# Sequence edits to a minibinder against a bacterial mRNA interferase

The target is a bacterial mRNA interferase, or possibly one domain of it. Its binding site combines one face of a helix with neighbouring strands and loops.

Target sequence: MKKDYRLWHDTKTKLNDADGRALFHEREIWWCALGSNVGFEQDGSGELFTRPVVILTKFNLDVCLVVPLTAKIKEGKYYHPVGDASGRDSVAILSQIRLVDRKRLAAKIATLEQKRYQQLLRAVVKACFPALQK

The starting design is a helical minibinder of 63 residues: MSAEEAIKEAKEYLELIEKGKGSERTDAKFLALLIVAAMMGAQKEGEKLLIKYEKIKEELEKQ

Modelled complex:
Amino acid sequence: MKKDYRLWHDTKTKLNDADGRALFHEREIWWCALGSNVGFEQDGSGELFTRPVVILTKFNLDVCLVVPLTAKIKEGKYYHPVGDASGRDSVAILSQIRLVDRKRLAAKIATLEQKRYQQLLRAVVKACFPALQK
Amino acid sequence: MSAEEAIKEAKEYLELIEKGKGSERTDAKFLALLIVAAMMGAQKEGEKLLIKYEKIKEELEKQ
């Protein structure tokens, strides 16, 4: 199925030109403009190309590491359940972590419970160090 | 942030955890920095720190 890169490019330009000042924190769940990407890279959907993400770490006022969420039932070593704090039962897609600028953060949804956030972080770390997964 | 900076900062948090001065937030910061280290190409250094962290947490649970 074709991806609408032209529309995303227009949206991306608007995001970049805007004076984005989102104040974000770790554990927060946000609608994030992931855009339209290549192949199996995670996309956002709708006119704003957004998808819920969990903010894993904040590096500075502008840049954070996020993990996208999906409501689809998925199991496996790269899928970690995070509960329903986003408004529906969701799974974090550990293989799709990425750095984003705060200008991509559209709206805060919730804050993940501390214990769930810790568990999610451990799951992401485990996915990043596969030699240690046994 | 560079891989070297991520590793340096991770070591600082690990020291706090080892001394029993950490919190849940301290552990979270450490783990997040290991993720960054892996992404920035310091996977082997990150592995060493993760192994040490797991040993420290195991030792603290015995207390």
């Amino acid at each position: 199925m074709k991806k609408d890169y032209r529309l995303w490019h227009d949206t991306k330009t608007k995001l970049n030109d805007a004076d984005g000042r989102a104040l974000f924190h770790e554990r927060e769940i946000w609608w994030c403009a992931l855009g339209s990407n290549v192949g199996f890279e995670q996309d956002g959907s709708g006119e704003l190309f957004t998808r819920p993400v969990v903010i894993l770490t904040k590096f500075n006022l502008d840049v954070c590491l996020v993990v996208p969420l999906t409501a689809k039932i998925k199991e496996g070593k790269y899928y970690h359940p995070v509960g329903d704090a986003s408004g529906r039962d969701s799974v974090a897609i550990l293989s799709q972590i990425r750095l984003v600028d705060r200008k991509r953060l559209a709206a805060k949804i919730a804050t993940l419970e501390q214990k769930r956030y810790q568990q999610l972080l451990r799951a992401v770390v485990k996915a990043c160090f596969p030699a240690l997964q046994k | 942030m560079s891989a070297e900076e991520a590793i340096k900062e991770a070591k600082e948090y690990l020291e706090l955890i080892e001394k029993g001065k950490g919190s849940e937030r301290t552990d979270a910061k450490f783990l997040a920095l290991l993720i960054v280290a892996a992404m920035m190409g310091a996977q082997k250094e990150g592995e060493k720190l993760l192994i040490k962290y797991e040993k420290i947490k195991e030792e603290l649970e015995k207390q």

On the target, the site includes the helical stretch from Gln114 to Cys128, the following loop through Leu132, and strand and loop residues such as Glu26, Thr57, Phe59, Leu65 and Ile97. All structures and effects on binding described here are computed predictions, not measurements. Each trial is compared with the parent sequence, meaning the best design up to that point.

## 1. L50F

With L50F, in binder helix 3, the design is predicted to bind far worse. Leu50 rests against target Val125, Phe129 and Leu132, whereas the variant cannot be placed reliably on the target. Phenylalanine is also hydrophobic, so its larger, flatter shape is the likelier problem. The edit is dropped.

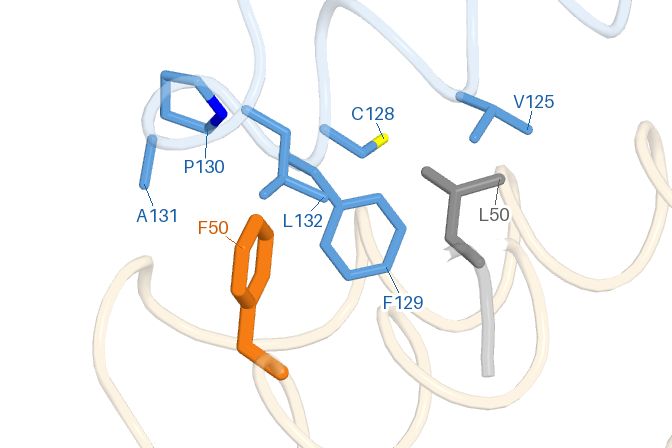
L50F laid onto the parent pose, with the old side chain gray, the new one orange, and target Val125, Cys128, Phe129 and Leu132 among the residues in blue. The close-ups each come from a single predicted structure, whose polar contacts are dashed; the text counts only contacts that most of the models share.

## 2. Q43E

Q43E, also in helix 3, makes the modelled interaction much weaker and is discarded. Binder Gln43 lies against target Phe129 and hydrogen-bonds to the backbone of Cys128; with glutamate, no dependable binding arrangement emerges. Glutamate has a similar shape but trades a hydrogen-bond donor for a negative charge, which would suit a backbone carbonyl poorly.

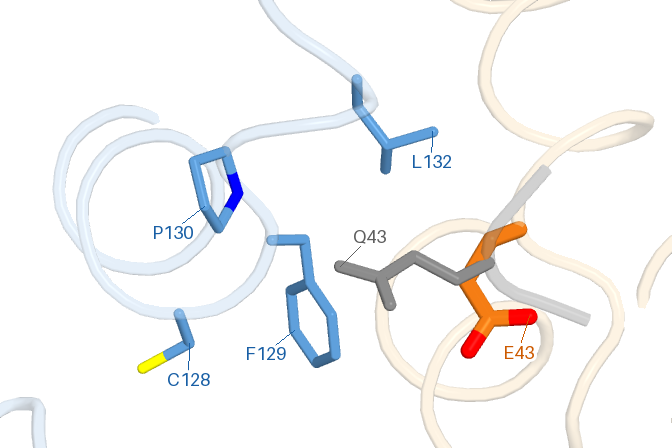
Q43E beside target Cys128, Phe129, Pro130 and Leu132.

## 3. K29Y

The helix 2 variant K29Y is predicted to bind better. Binder Lys29 forms a salt bridge with target Glu26, while Tyr29 leans on target Thr57. Elsewhere, binder Arg25 takes over the bridge to Glu26 and Ile35 reaches target Cys128, although binder Glu24 and Ala28 lose their contacts with target Gln118 and Tyr117, respectively. The gain may come from adding aromatic packing while Glu26 still has a partner. K29Y joins the parent sequence.

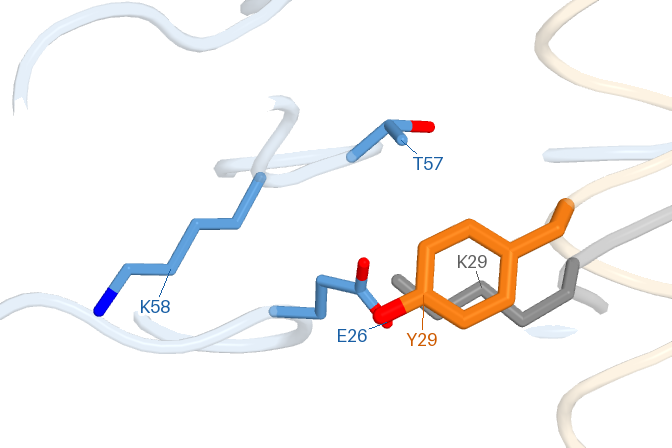
K29Y with target Glu26, Thr57 and Lys58.

## 4. A28N

The modelled interaction gets much stronger with A28N, in helix 2. Binder Ala28 only grazes target Tyr117 and Leu121. Asn28 hydrogen-bonds to target Gln118 and sits against Leu121, and binder Tyr29 now also meets target Phe59. The longer, polar side chain appears to span a gap that alanine leaves open. A28N is carried forward.

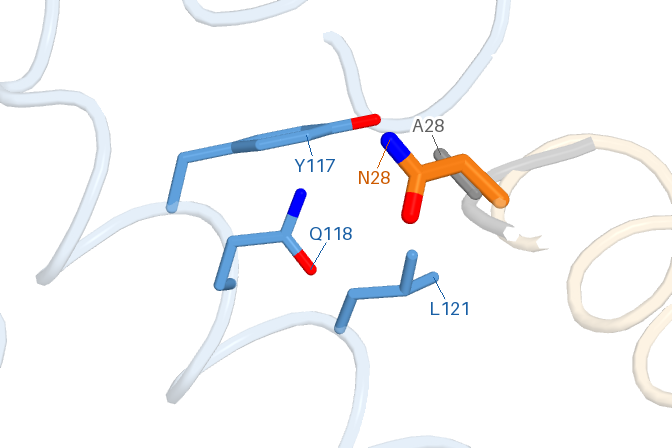
A28N next to target Tyr117, Gln118 and Leu121.

## 5. A38Y and E54K

Combining A38Y in helix 2 with E54K in helix 3 gives a design predicted to bind far worse. Binder Ala38 touches target Cys128 and Phe129, but Tyr38 keeps only Phe129. The salt bridge from binder Glu54 to target Arg122 disappears, and Lys54 instead contacts target Leu132 and hydrogen-bonds to the backbone of Ala131.

Contacts also shift along helix 2, where binder Asn28 loses target Leu121 and Tyr29 loses target Phe59. Added bulk or reversed charge could be responsible, and neither edit is kept.

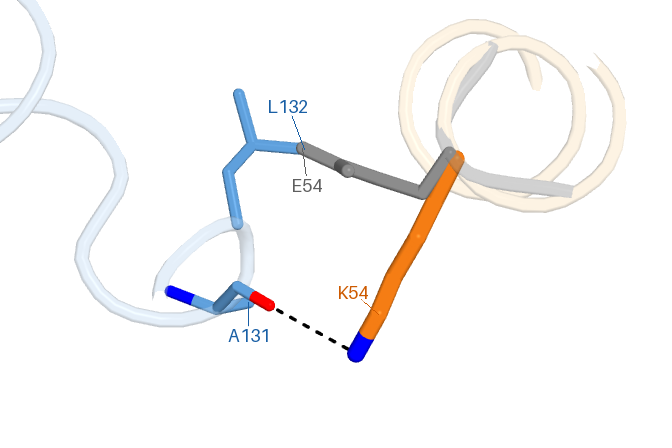
E54K near target Ala131 and Leu132, with the old binder laid onto the new pose.

## 6. E61A

E61A leaves the modelled interaction essentially unchanged. Neither side chain at this helix 3 position makes a lasting contact with the target, which fits the neutral result. Binder Glu24 gains a contact with target Gln118 to no evident benefit, and the parent sequence stands.

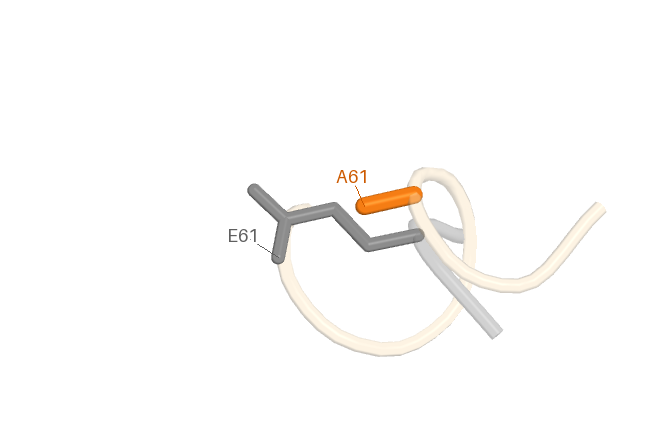
E61A, with no target residue close enough to be drawn.

## 7. L50P

L50P weakens the modelled interaction sharply and is rejected. The parent's leucine fits against target Val125, Phe129 and Leu132, but the proline variant has no well-defined position on the target. Proline offers less hydrophobic reach and probably distorts helix 3. Together with L50F, this suggests that the position needs leucine's particular shape.

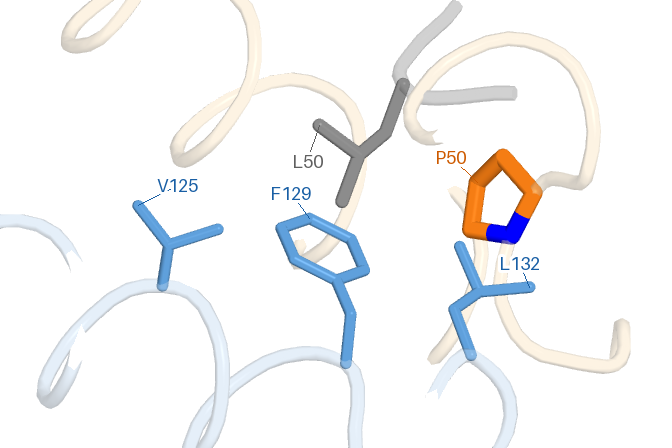
L50P laid onto the parent pose, with target Val125, Phe129 and Leu132.

## 8. A32G and K57E

With A32G in helix 2 and K57E in helix 3, the design is predicted to bind better. Binder Ala32 presses on target Thr57, whereas Gly32 only brushes Thr57, Phe59 and Leu65. The binder's own position 57 has no persistent target contact before or after. Binder Leu33 gains target Phe59 and binder Glu24 gains target Gln118, while the salt bridge from binder Glu54 to target Arg122 is lost.

Removing the methyl group may let helix 2 settle closer, but the trial cannot separate this from the change in charge. Both edits enter the parent sequence.

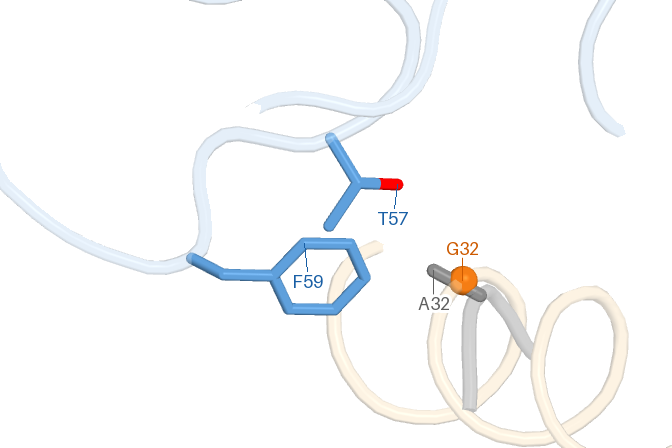
A32G opposite target Thr57 and Phe59.

## 9. Y53D

Y53D, in helix 3, is predicted to bind much worse. Binder Tyr53 hydrogen-bonds to target Arg122, and the variant yields no trustworthy complex. Aspartate can pair with arginine, but here it may be too short to stand in for tyrosine. Tyr53 stays.

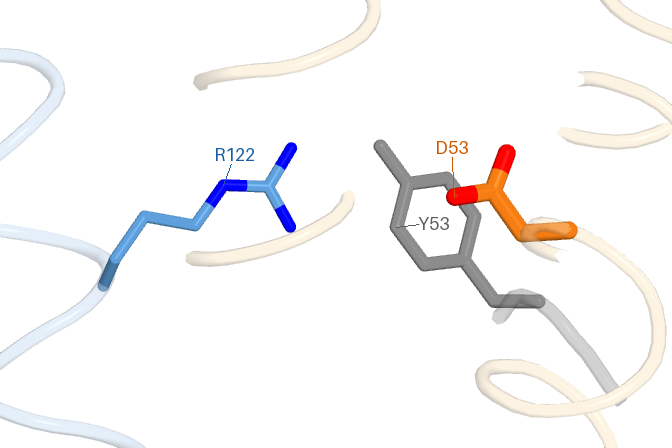
Y53D with target Arg122.

## 10. M1V and M39F

The modelled interaction becomes far weaker when M1V, in the binder's N-terminal loop, accompanies M39F in helix 2. Position 1 touches target Phe59 either way. Binder Met39 contacts target Leu65 and Ile97, but Phe39 retains only Ile97, and binder Val36 loses target Leu99. A rigid ring may fit this surface less well than flexible methionine, though M1V could also contribute. Both edits are dropped.

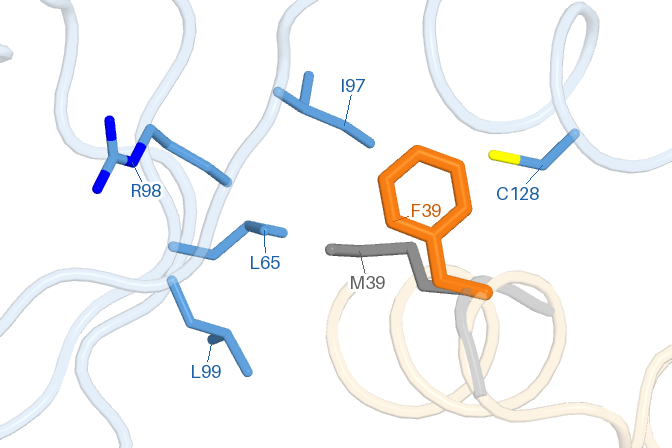
M39F among target Leu65, Ile97, Arg98, Leu99 and Cys128.

## 11. G32F

The G32F variant is predicted to bind far worse and is set aside. Binder Gly32 skims target Thr57, Phe59 and Leu65; with phenylalanine, the binder's placement becomes uncertain. Since both alanine and glycine are accommodated, helix 2 probably passes too close to the target here to admit a large ring.

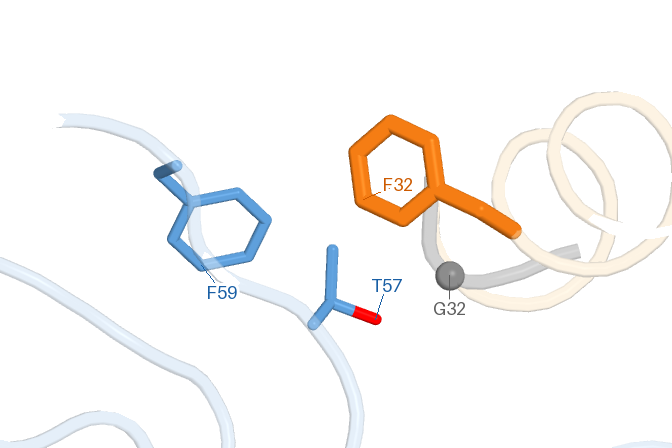
G32F facing target Thr57 and Phe59.

## 12. I51K

After I51K, in helix 3, the design is predicted to bind about as well as before. Both side chains touch target Leu132, and binder Ala38 picks up target Cys128. Lysine's hydrocarbon stem plausibly replaces the isoleucine contact while its charge stays in solvent. The parent sequence keeps Ile51.

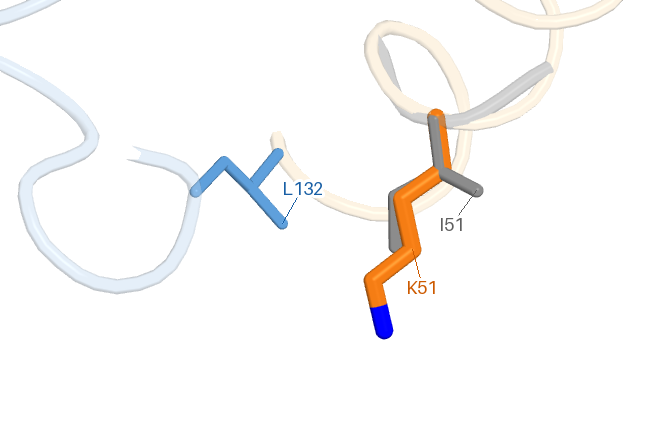
I51K beside target Leu132.

## 13. N28E and L50F

Pairing N28E with L50F makes the modelled interaction much weaker. Binder Glu28 preserves asparagine's hydrogen bond to target Gln118 and its contact with Leu121, and adds packing against Tyr117 and Gln118. However, binder Glu24 loses its hydrogen bonds to target Gln114 and Gln118. Binder Phe50 holds target Val125 and Leu132 but gives up Phe129.

L50F is damaging by itself in trial 1, making it a likely contributor, while the effect of N28E alone is unknown. Neither is retained.

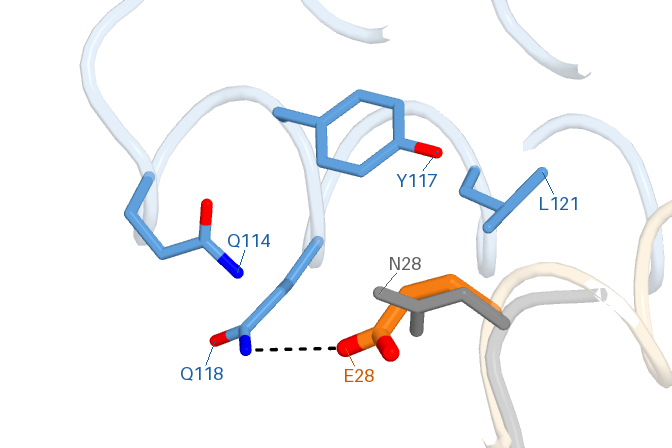
N28E with target Gln114, Tyr117, Gln118 and Leu121.

## 14. Y29R

Y29R is predicted to bind worse than the parent sequence. Binder Tyr29 lies across target Thr57 and Phe59, whereas Arg29 forms a salt bridge with target Glu26 and a hydrogen bond to the backbone of Lys58. Binder Asn28 also loses its hydrogen bond to target Gln118. As the comparison with lysine suggests, aromatic packing seems to be worth more here than a charge pair. Tyr29 remains.

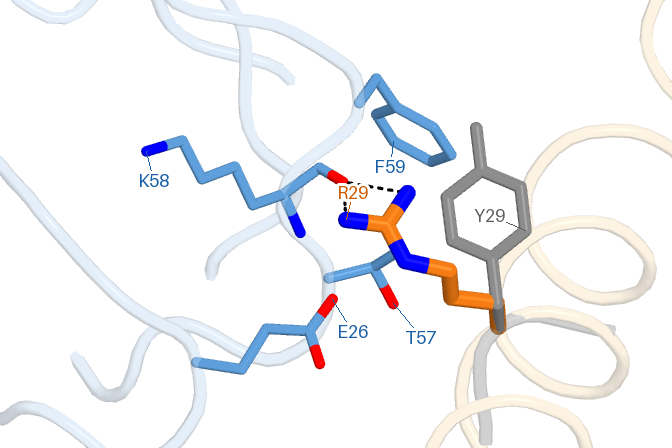
Y29R near target Glu26, Thr57, Lys58 and Phe59.

## 15. Y29F and L31D

Together, the helix 2 edits Y29F and L31D greatly weaken the modelled interaction. In the parent, binder Tyr29 contacts target Thr57 and Phe59, and binder Leu31 contacts target Leu121, Arg122 and Val125. The variant finds no reliable arrangement. Placing a charge against a largely hydrophobic patch seems costlier than removing a hydroxyl, but neither edit is tested alone. Both are discarded.

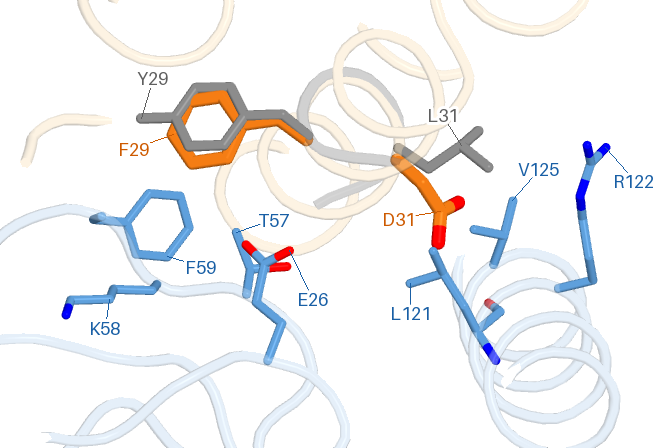
L31D and Y29F laid onto the parent pose, with target residues including Thr57, Phe59, Leu121, Arg122 and Val125.

## 16. I35D

With I35D, in helix 2, the design is predicted to bind far worse. Binder Ile35 nestles among target Leu65, Val124, Val125 and Cys128, and the variant cannot be positioned with confidence. Aspartate would remove this packing and bury a charge without a partner, which probably explains the loss. The edit is not kept.

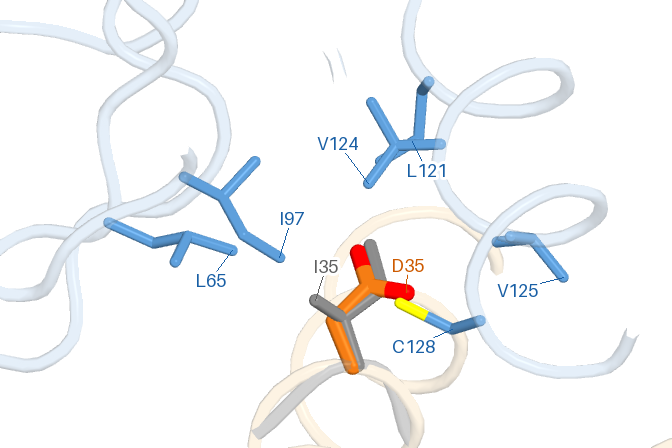
I35D laid onto the parent pose, with target Leu65, Ile97, Leu121, Val124, Val125 and Cys128.

## The final design

The best design is that of trial 8, carrying A28N, K29Y, A32G and K57E. It is predicted to bind far better than the starting design, and its interface is modelled with confidence.

Final sequence: MSAEEAIKEAKEYLELIEKGKGSERTDNYFLGLLIVAAMMGAQKEGEKLLIKYEKIEEELEKQ

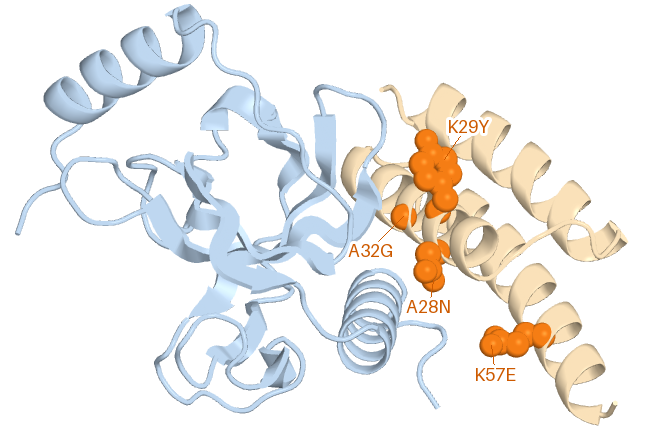
The final complex, with the target pale blue, the binder pale orange and the side chains that differ from the start as orange spheres.

## What the target wants from a binder

The predictions favor a hydrophobic core of aliphatic side chains. Binder Leu31, Ile35 and Met39 cover the target surface from Leu121 and Val125 to Leu65 and Ile97, while binder Leu50 meets target Val125, Phe129 and Leu132. Around this core they favor neutral hydrogen-bonding groups: binder Asn28 for target Gln118, Gln43 for the target's Cys128 backbone, and Tyr53 for target Arg122. Opposite target Thr57 and Phe59, tyrosine is preferred to a positive residue at binder position 29, along with a very small residue at 32.

The predictions disfavor acidic residues at binder positions 35, 43 and 53, and probably 31. They also argue against phenylalanine at 32 or 50, proline at 50 and, less certainly, aromatic rings at 38 and 39. Lysine at 51 and alanine at 61 are tolerated. Salt bridges from positions 29 and 54 appear dispensable, since the best design has neither.